# Side-chain requirements of an antibody directed against Alba

The site considered here, on the DNA/RNA-binding protein Alba from Candidatus Heimdallarchaeota, poses a problem of mixed chemistry. Basic and hydrophobic side chains lie together on its helices, beside a polar loop and an acidic strand. A binder must cover the nonpolar surface while compensating the charged groups for any water it displaces.

The target sequence is: MKPKPVSREQSHIIYIGKKPTISYVLVAITIINKNNKCSIQARGRQISKAVDIAEITRRKFLQDNIEVDKVIIGSEELPSDIEGRGPKTVSTIEIILLKQ

The starting antibody Fv has these heavy-chain and light-chain variable domains: VH: QVQLVQSGAEVKKPGASVKVSCKASGYNFLGGNIHWVRQAPGQGLEWMGRINLVDGITKYAPRLQDRVTMTRDTSTSTVYMELSSLRSEDTAVYYCARKVMKGPKYEYVWGQGTTVTVSS VL: DVVMTQSPLSLPVTLGQPASISCKSSQSIVGRKGITDLNWFQQRPGQSPRRLIYKVSNRDSGVPDRFSGSGSGTDFTLKISRVEAEDVGVYYCMQSKNGRYTFGQGTRLEIK

In silico complex, binder last:
């Protein structure tokens, strides 16, 4: 099986996890400087953190160089960690920051 | 605590240039915009431009864009505003200013001002 | 280039009375998503400017509720419901659409 080539859309995506907020802000800045845009994506309890990251990047660091282009909400089914339970539904967010 | 400290007063002749510095102190120097605003004696405020400390990108007021240059030196936490081809109407107090997040809201922090006098 | 025009330029007011300051832009300053970045600044004698109002009508922290802003499109107003002695100073509107600032000429408020 051949690996897929990495596209520019995938190279601008940040998946929010447990790292400190500032780490994601610095990554977002780097991506925005390279690609003129950034997609910040999170699920469940990380959604509030994704909003924090987007707003800190926009308001504190880049200010009028950037705007929120889109906010997309949705749902995903994830497998349960608990044997015998069906999938659970979690909320999702995608925040797109666009350099001007 | 973010503070902006500007260089001292300048006296210049018409046709010369002036370079005013604005040194930021405080924990988070590297983010945000530094704006320059001037005020001639007895007159209103005039926005000159701004520089973003992260990427160095500038925006200038159209009336001044041919004569103003803003730069940053991240190693000294300092921004500079240079105005060339000085005229008597450039006599003013020159301020640097920035927005600083304080909780969920912004505050403006202003430098103390730098008096530039242009006289023959 | 956007020009911001204030009136009146001089505004003598009796203590306790209302004051109203007009600001007109030379073109619409309504930005993307309908947001209007119209600000009001106060400069007291001998002091640096202080922002009072942002986005037309939002008061900054610590700004008394006797200050209010309104307007849309090209016509904006700052009102002080009851003028107090500490309100003496010069008031500026300022637009910040697309990160480019333009100040009005200023309105000098004085107690008569």
């Amino acid at each position: 099986m051949k690996p897929k080539p990495v596209s520019r859309e995938q190279s601008h995506i940040i998946y929010i996890g447990k790292k400190p907020t500032i780490s994601y802000v610095l990554v977002a800045i780097t991506i925005i400087n390279k690609n003129n845009k950034c997609s910040i994506q999170a699920r469940g309890r990380q959604i509030s953190k994704a909003v924090d990251i987007a707003e800190i990047t926009r308001r504190k660091f880049l200010q009028d160089n950037i705007e929120v282009d889109k906010v997309i909400i949705g749902s995903e089914e994830l497998p349960s960690d608990i044997e015998g339970r069906g999938p659970k539904t979690v909320s999702t967010i995608e925040i797109i920051l666009l350099k001007q | 605590q973010v503070q902006l400290v500007q260089s001292g007063a300048e006296v210049k002749k018409p046709g010369a240039s002036v370079k005013v510095s604005c040194k930021a102190s405080g924990y988070n120097f590297l983010g945000g915009n530094i704006h320059w605003v001037r005020q001639a004696p007895g007159q209103g405020l005039e926005w000159m431009g701004r520089i973003n400390l992260v990427d160095g990108i500038t925006k200038y007021a159209p009336r001044l864009q041919d004569r103003v240059t803003m730069t940053r030196d991240t190693s000294t936490s300092t921004v500079y505003m240079e105005l060339s081809s000085l005229r008597s109407e450039d006599t003013a107090v020159y301020y640097c200013a920035r927005k600083v997040m304080k909780g969920p809201k912004y505050e403006y922090v202003w430098g103390q001002g730098t008096t530039v006098t242009v006289s023959s | 280039d956007v020009v911001m025009t204030q009136s009146p330029l001089s505004l003598p007011v009796t203590l306790g009375q209302p004051a109203s300051i007009s600001c007109k832009s030379s073109q619409s300053i309504v930005g993307r998503k309908g947001i209007t970045d119209l600000n009001w600044f106060q400069q007291r004698p001998g002091q640096s400017p202080r922002r009072l109002i942002y986005k037309v009508s939002n008061r900054d922290s610590g700004v008394p509720d006797r200050f209010s802003g309104s307007g849309s499109g090209t016509d904006f107003t700052l009102k002080i419901s009851r003028v107090e002695a500490e309100d003496v100073g010069v008031y500026y509107c300022m637009q910040s659409k697309n990160g480019r600032y333009t100040f009005g000429q200023g309105t000098r408020l004085e107690i008569k």

Residues are numbered sequentially along each chain, not by an antibody convention. All structures and binding changes described here are computational predictions rather than experimental observations.

## 1. Heavy-chain Asn28Asp and Gly32Ile

Both positions lie in CDR-H1. Asn28 grazes target Lys60, while Gly32 hydrogen-bonds, backbone to backbone, with target Lys60 and Phe61. Once these mutations are introduced, the antibody is predicted to become a weaker binder, and the starting design remains the running best.

The mutant cannot be placed reliably on Alba. A branched side chain may obstruct the close backbone approach that glycine allows, although the new aspartate could also be responsible.

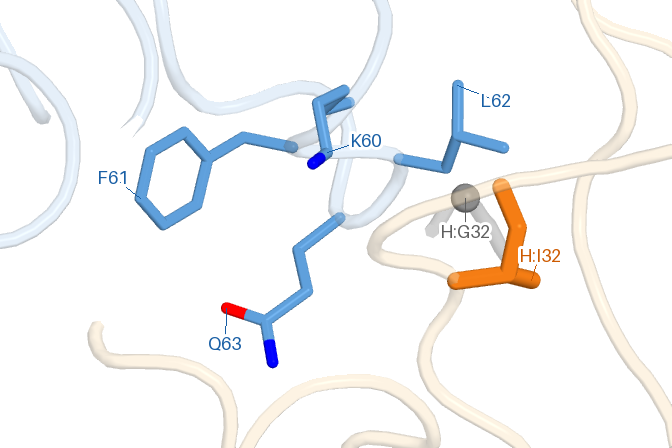
Heavy-chain Gly32Ile is shown with the old residue in gray, the new in orange, and target Lys60, Phe61, Leu62 and Gln63 in blue. Each close-up shows one of several predicted models, with close polar atoms joined by dashes; the text counts only contacts that most of the models share.

## 2. Heavy-chain Met101Ile

Met101, in CDR-H3, rests against target Arg59 and Lys60. The predicted outcome of Met101Ile is a less stable complex, and the mutation is set aside.

No dependable binding geometry emerges. Isoleucine is hydrophobic like methionine but shorter and stiffer, and in this background it may adapt less readily to the long target side chains.

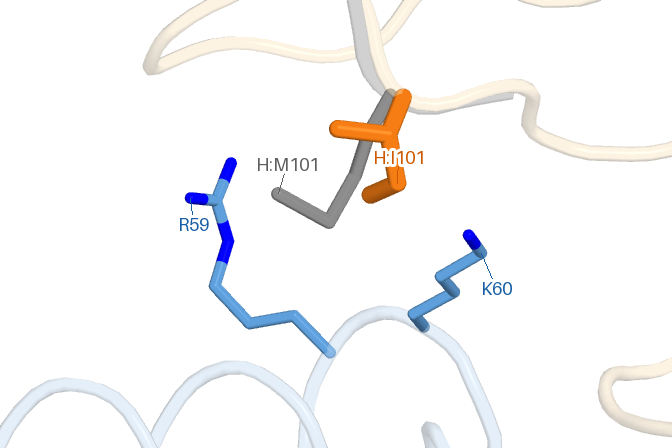
Heavy-chain Met101Ile is overlaid on the earlier pose beside target Arg59 and Lys60.

## 3. Heavy-chain Asn33Pro and Tyr106Lys

Asn33 of CDR-H1 hydrogen-bonds to target Gln63 and Asp64, while Tyr106 of CDR-H3 lies against target Arg59 and hydrogen-bonds to it. Carrying both mutations, the binder is expected to bind worse than the running best.

Its placement is uncertain, and either change could be at fault. Proline lacks the hydrogen-bond donors of asparagine, and lysine would bring positive charge close to an arginine.

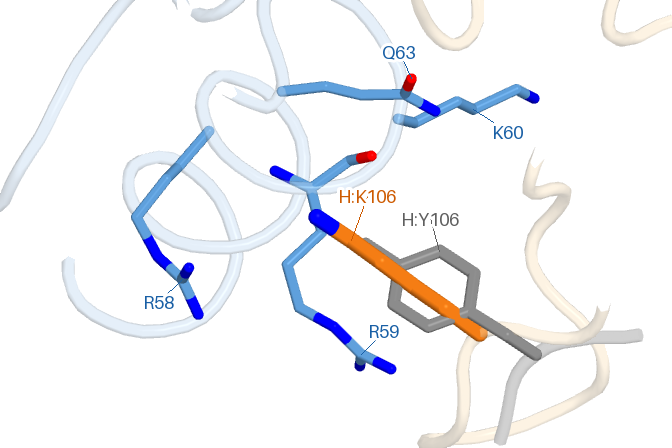
Heavy-chain Tyr106Lys is overlaid on the earlier pose near target Arg58, Arg59, Lys60 and Gln63.

## 4. Heavy-chain Lys105Gly

Lys105, in CDR-H3, makes only marginal contact with target Arg59. With Lys105Gly in place, computed binding is weaker than for the running best, which is still the starting design.

The modelled complex is unreliable, and so minor an original contact does not explain the loss.

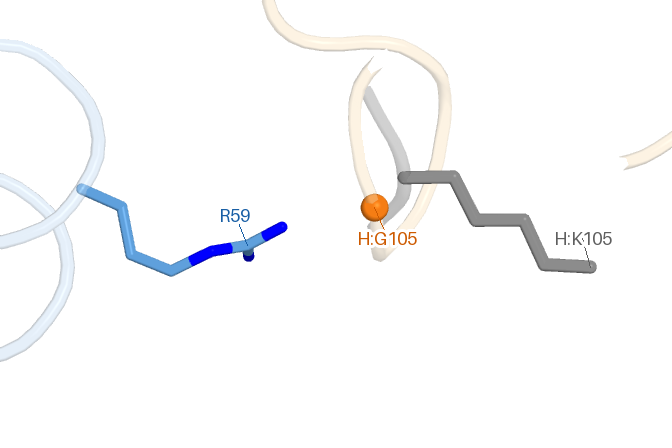
Heavy-chain Lys105Gly is overlaid on the earlier pose next to target Arg59.

## 5. Heavy-chain Gly31Tyr and Lys105Gly

Gly31 of CDR-H1 scarcely reaches target Lys60 and Phe61, just as Lys105 only brushes target Arg59. Once both mutations are introduced, the antibody is predicted to become a far tighter binder, and this mutant becomes the running best.

Tyr31 packs against target Lys60 and Phe61, and the Gly105 backbone hydrogen-bonds to target Arg59. Because Lys105Gly alone is unfavorable, the gain appears to depend on the tyrosine, perhaps in cooperation with the glycine. Its ring plausibly covers both the phenylalanine and the hydrocarbon stem of the lysine.

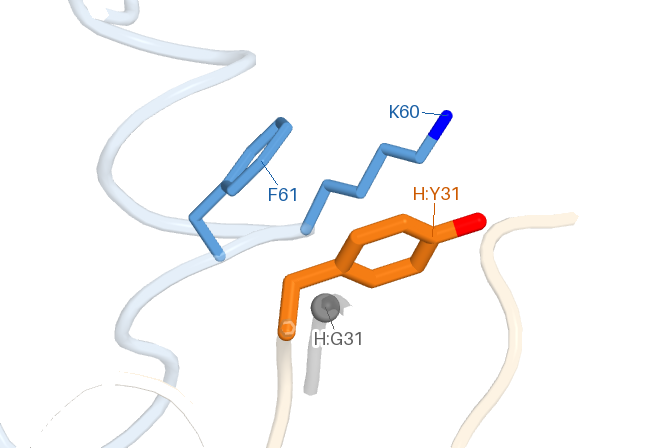
Heavy-chain Gly31Tyr is shown with target Lys60 and Phe61.

## 6. Heavy-chain Gly103Ala and light-chain Tyr101Asn

The backbone of Gly103, in CDR-H3, hydrogen-bonds to target Arg59, and Tyr101 of CDR-L3 lightly touches target Asp64. The computed outcome of this pair is a greatly destabilized complex, so neither mutation is kept.

Neither new residue holds a steady contact with Alba. Target Arg59 also loses its hydrogen bond with heavy-chain Gly105 and its packing with heavy-chain Tyr106. This suggests that alanine disturbs a loop shape accessible to glycine, although the light-chain change may contribute.

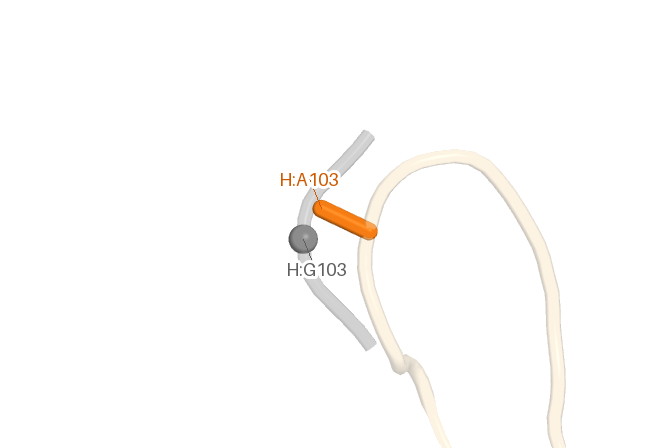
Heavy-chain Gly103Ala is shown with no target residue near enough to be drawn.

## 7. Heavy-chain Tyr106Gln

In the running best, Tyr106 of CDR-H3 leans on target Arg59. Carrying Tyr106Gln, the binder is predicted to bind far worse, and the tyrosine stays.

No trustworthy pose is obtained. Glutamine can still form hydrogen bonds, so the missing feature is probably the aromatic ring, whose broad face suits the flat, charged end of an arginine.

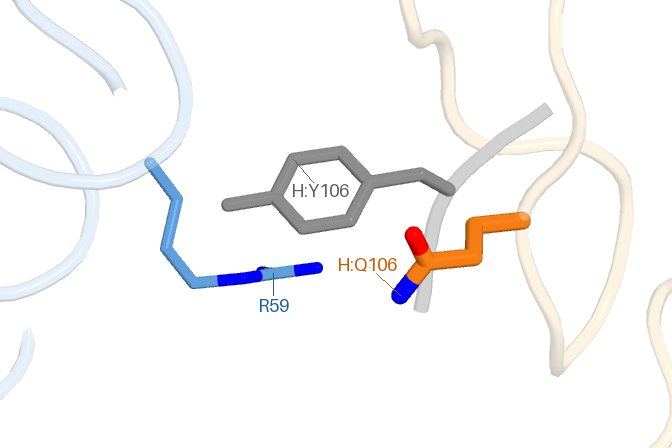
Heavy-chain Tyr106Gln is overlaid on the earlier pose beside target Arg59.

## 8. Heavy-chain Tyr31Arg and His35Thr

Within CDR-H1, Tyr31 covers target Lys60 and Phe61, while His35 just reaches target Asp64. With these mutations in place, modelled binding is much weaker than for the running best.

New contacts cannot be assigned with confidence. Arginine would replace aromatic packing with a positive charge beside target Lys60, a likely penalty, but its effect cannot be separated from that of the threonine.

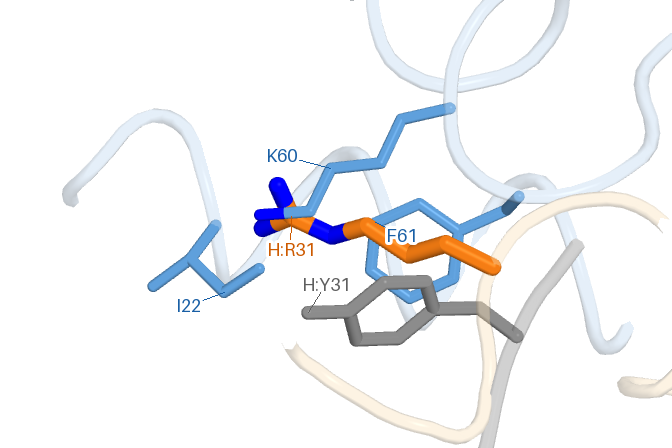
Heavy-chain Tyr31Arg is overlaid on the earlier pose with target Ile22, Lys60 and Phe61.

## 9. Heavy-chain Asn52Arg

Asn52, in CDR-H2, hydrogen-bonds to the target backbone at Phe61 and Leu62. Once Asn52Arg is introduced, the antibody is expected to become a tighter binder, and the mutation is carried forward.

Arg52 hydrogen-bonds to target Asn33 and lies along target Leu62. Its length probably lets it combine nonpolar packing with a more distant polar contact.

The surrounding interface also adjusts. Heavy-chain Val54 now meets target Ile29, heavy-chain Tyr106 meets target Gln63, and heavy-chain Lys99 replaces heavy-chain Arg50 in a salt bridge with target Asp64. The backbone hydrogen bond from heavy-chain Asn33 to target Gln63 is lost.

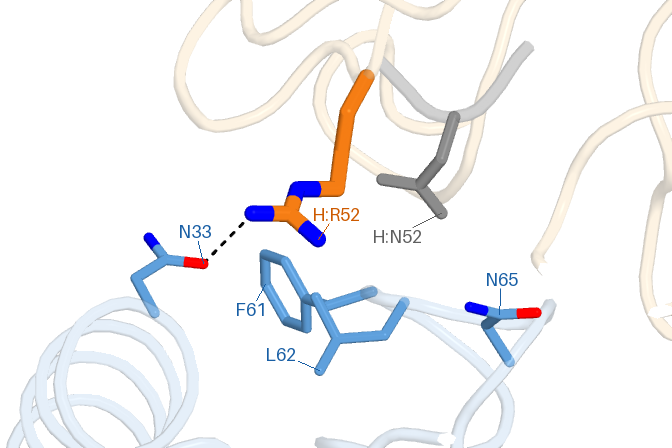
Heavy-chain Asn52Arg is shown among target Asn33, Phe61, Leu62 and Asn65.

## 10. Heavy-chain His35Lys and Asp55Phe

His35 of CDR-H1 sits at the fringe of target Asp64, and Asp55 of CDR-H2 hydrogen-bonds to target Asn33. Together, the mutations are predicted to destabilize the complex, leaving the running best unchanged.

Lys35 gains a salt bridge with target Asp64, and Phe55 settles against target Ile29. However, target Asn33 loses its bonds to both heavy-chain Asp55 and Arg52, the latter turning to the target backbone at Leu62 and Asp64. The new contacts apparently do not repay the disruption of this polar network.

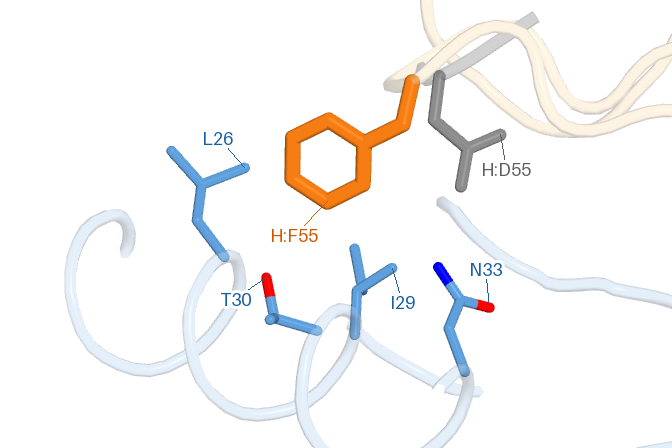
Heavy-chain Asp55Phe is shown with target Leu26, Ile29, Thr30 and Asn33.

## 11. Heavy-chain Tyr31Gly and Met101Pro

Tyr31 packs against target Lys60 and Phe61, and Met101 against target Arg59 and Lys60. Carrying the two mutations, the binder is computed to bind far worse than the running best.

Pro101 retains the packing partners of methionine, but Gly31 hardly engages those of tyrosine. Heavy-chain Tyr106 also loses its hydrogen bond to the backbone of target Arg59. Removal of the ring is a likely cost, and proline may additionally distort CDR-H3.

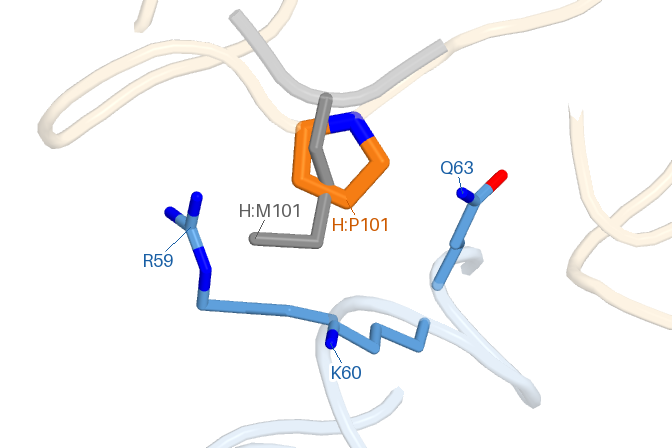
Heavy-chain Met101Pro is shown with target Arg59, Lys60 and Gln63.

## 12. Heavy-chain Tyr31Ile and light-chain Lys55Arg

Tyr31 rests on target Lys60 and Phe61, whereas Lys55 of CDR-L2 makes only glancing contact with target Glu67. With both mutations in place, predicted binding is far weaker than for the running best.

The mutant has no well-defined position on Alba. Isoleucine may be a poor substitute for a flat ring despite being hydrophobic, although the arginine, which preserves charge but adds bulk, cannot be excluded as a cause.

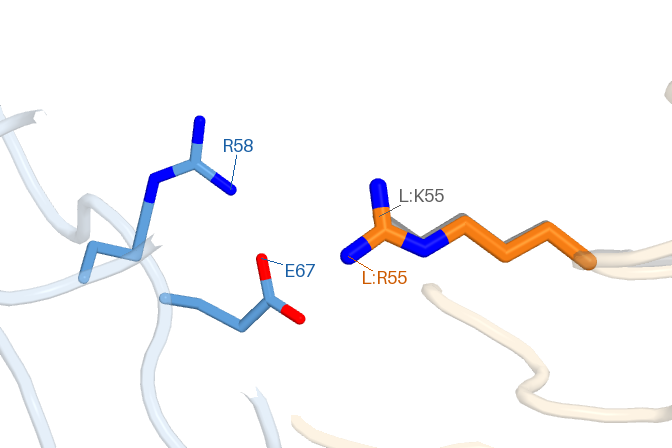
Light-chain Lys55Arg is overlaid on the earlier pose near target Arg58 and Glu67.

## 13. Heavy-chain Met101Ile and light-chain Lys33Ser

Met101 lies against target Arg59 and Lys60, and Lys33 of CDR-L1 only skims target Asp69. Once this pair is introduced, the antibody is predicted to bind more tightly, and both mutations enter the running best.

Ile101 keeps the same packing partners. Ser33 hydrogen-bonds to target Asp69 and Gln100, engaging the latter through its backbone as well. Elsewhere, heavy-chain Asn33 bonds to the backbone of target Leu62, and target Asp64 gains a hydrogen bond from heavy-chain His35 and packing from light-chain Tyr101. Light-chain Gly99 loses its backbone bond to target Asn65.

A short hydroxyl side chain may fit this edge of the site better than a mobile lysine. Since Met101Ile alone is unfavorable in the starting design, serine is the likelier source of the gain, but it is not tested separately and the background has changed.

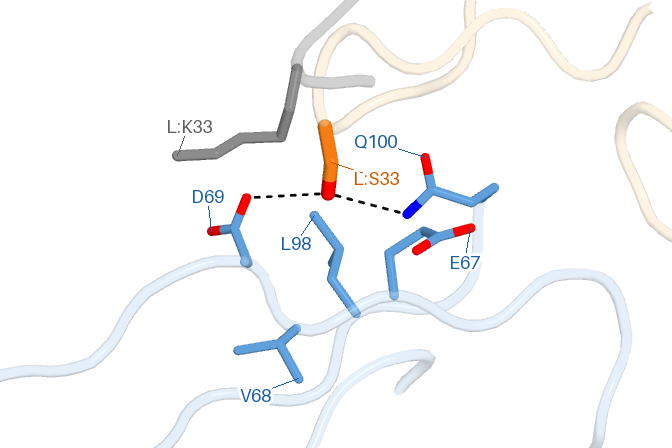
Light-chain Lys33Ser is shown with target Glu67, Val68, Asp69, Leu98 and Gln100.

## 14. Light-chain Tyr101Trp

Tyr101 of CDR-L3 now both packs against target Asp64 and hydrogen-bonds to it. The modelled outcome of Tyr101Trp is a strongly destabilized complex, and the tyrosine is retained.

Trp101 makes no persistent contact with Alba. Packing is also lost between heavy-chain Lys99 and target Gln63 and between heavy-chain Tyr106 and target Arg59, while light-chain Ser33 releases target Asp69. Tryptophan lacks the hydroxyl that suits a carboxylate, and its bulk may displace neighboring loops.

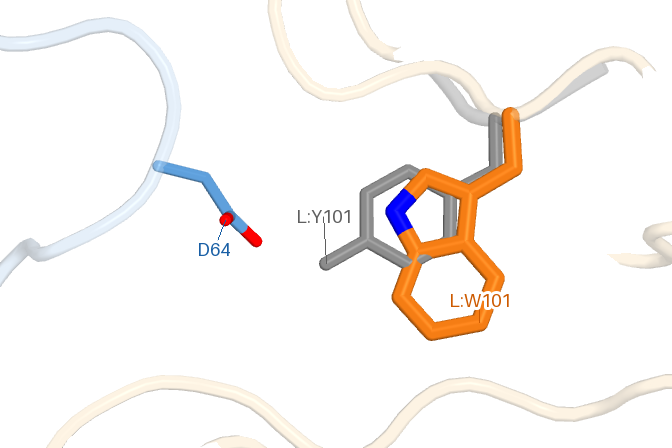
Light-chain Tyr101Trp is shown with target Asp64.

## 15. Heavy-chain Tyr31Met

Tyr31 of CDR-H1, still lying over target Lys60 and Phe61, is here changed alone. Carrying Tyr31Met, the binder is expected to bind far worse than the running best.

No convincing arrangement of the complex is found. A flexible hydrophobic chain seemingly cannot replace the rigid aromatic face, an inference consistent with the glycine, arginine and isoleucine mutants at this position.

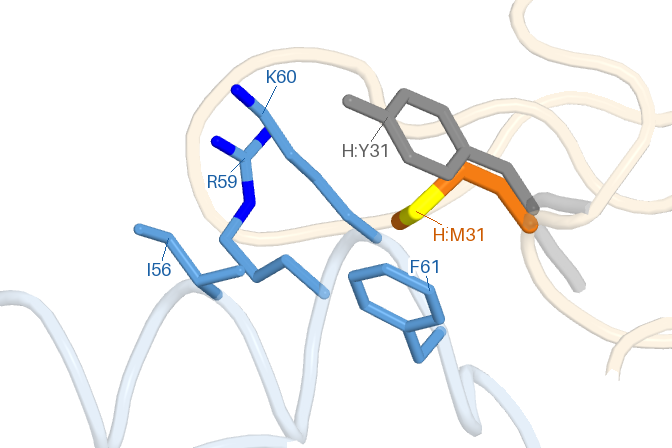
Heavy-chain Tyr31Met is overlaid on the earlier pose with target Ile56, Arg59, Lys60 and Phe61.

## The best design and the preferences of the site

The best design overall is mutant 13, which is predicted to bind far better than the starting antibody and has a confidently modelled interface. It carries heavy-chain Gly31Tyr, Asn52Arg, Met101Ile and Lys105Gly, together with light-chain Lys33Ser.

Its sequence is: VH: QVQLVQSGAEVKKPGASVKVSCKASGYNFLYGNIHWVRQAPGQGLEWMGRIRLVDGITKYAPRLQDRVTMTRDTSTSTVYMELSSLRSEDTAVYYCARKVIKGPGYEYVWGQGTTVTVSS VL: DVVMTQSPLSLPVTLGQPASISCKSSQSIVGRSGITDLNWFQQRPGQSPRRLIYKVSNRDSGVPDRFSGSGSGTDFTLKISRVEAEDVGVYYCMQSKNGRYTFGQGTRLEIK

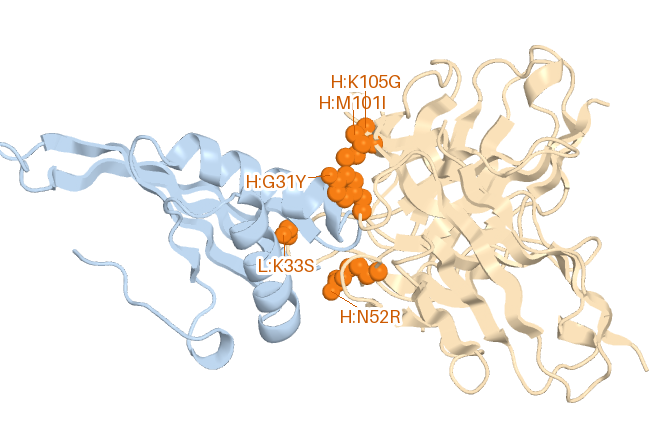
The final complex is shown with Alba in pale blue, the binder in pale orange, and side chains that differ from the start as orange spheres.

The predictions favor aromatic packing on the helical stretch from target Arg59 to Phe61, supplied by tyrosines at heavy-chain positions 31 and 106. Around these, they favor a hydrophobic residue at heavy-chain 101, with methionine or isoleucine depending on context. Glycine at heavy-chain 32 and 103 also appears to suit close backbone hydrogen bonding, although that evidence comes from paired mutations.

On the polar surface, the predictions favor hydrogen-bonding groups of suitable reach: heavy-chain Arg52 and Asp55 for target Asn33, light-chain Tyr101 for target Asp64, and probably light-chain Ser33 for target Asp69 and Gln100. They argue against exchanging the two heavy-chain tyrosines for nonaromatic residues, enlarging light-chain Tyr101 to tryptophan, or adding a salt bridge and hydrophobic contact at the expense of an existing hydrogen-bond network.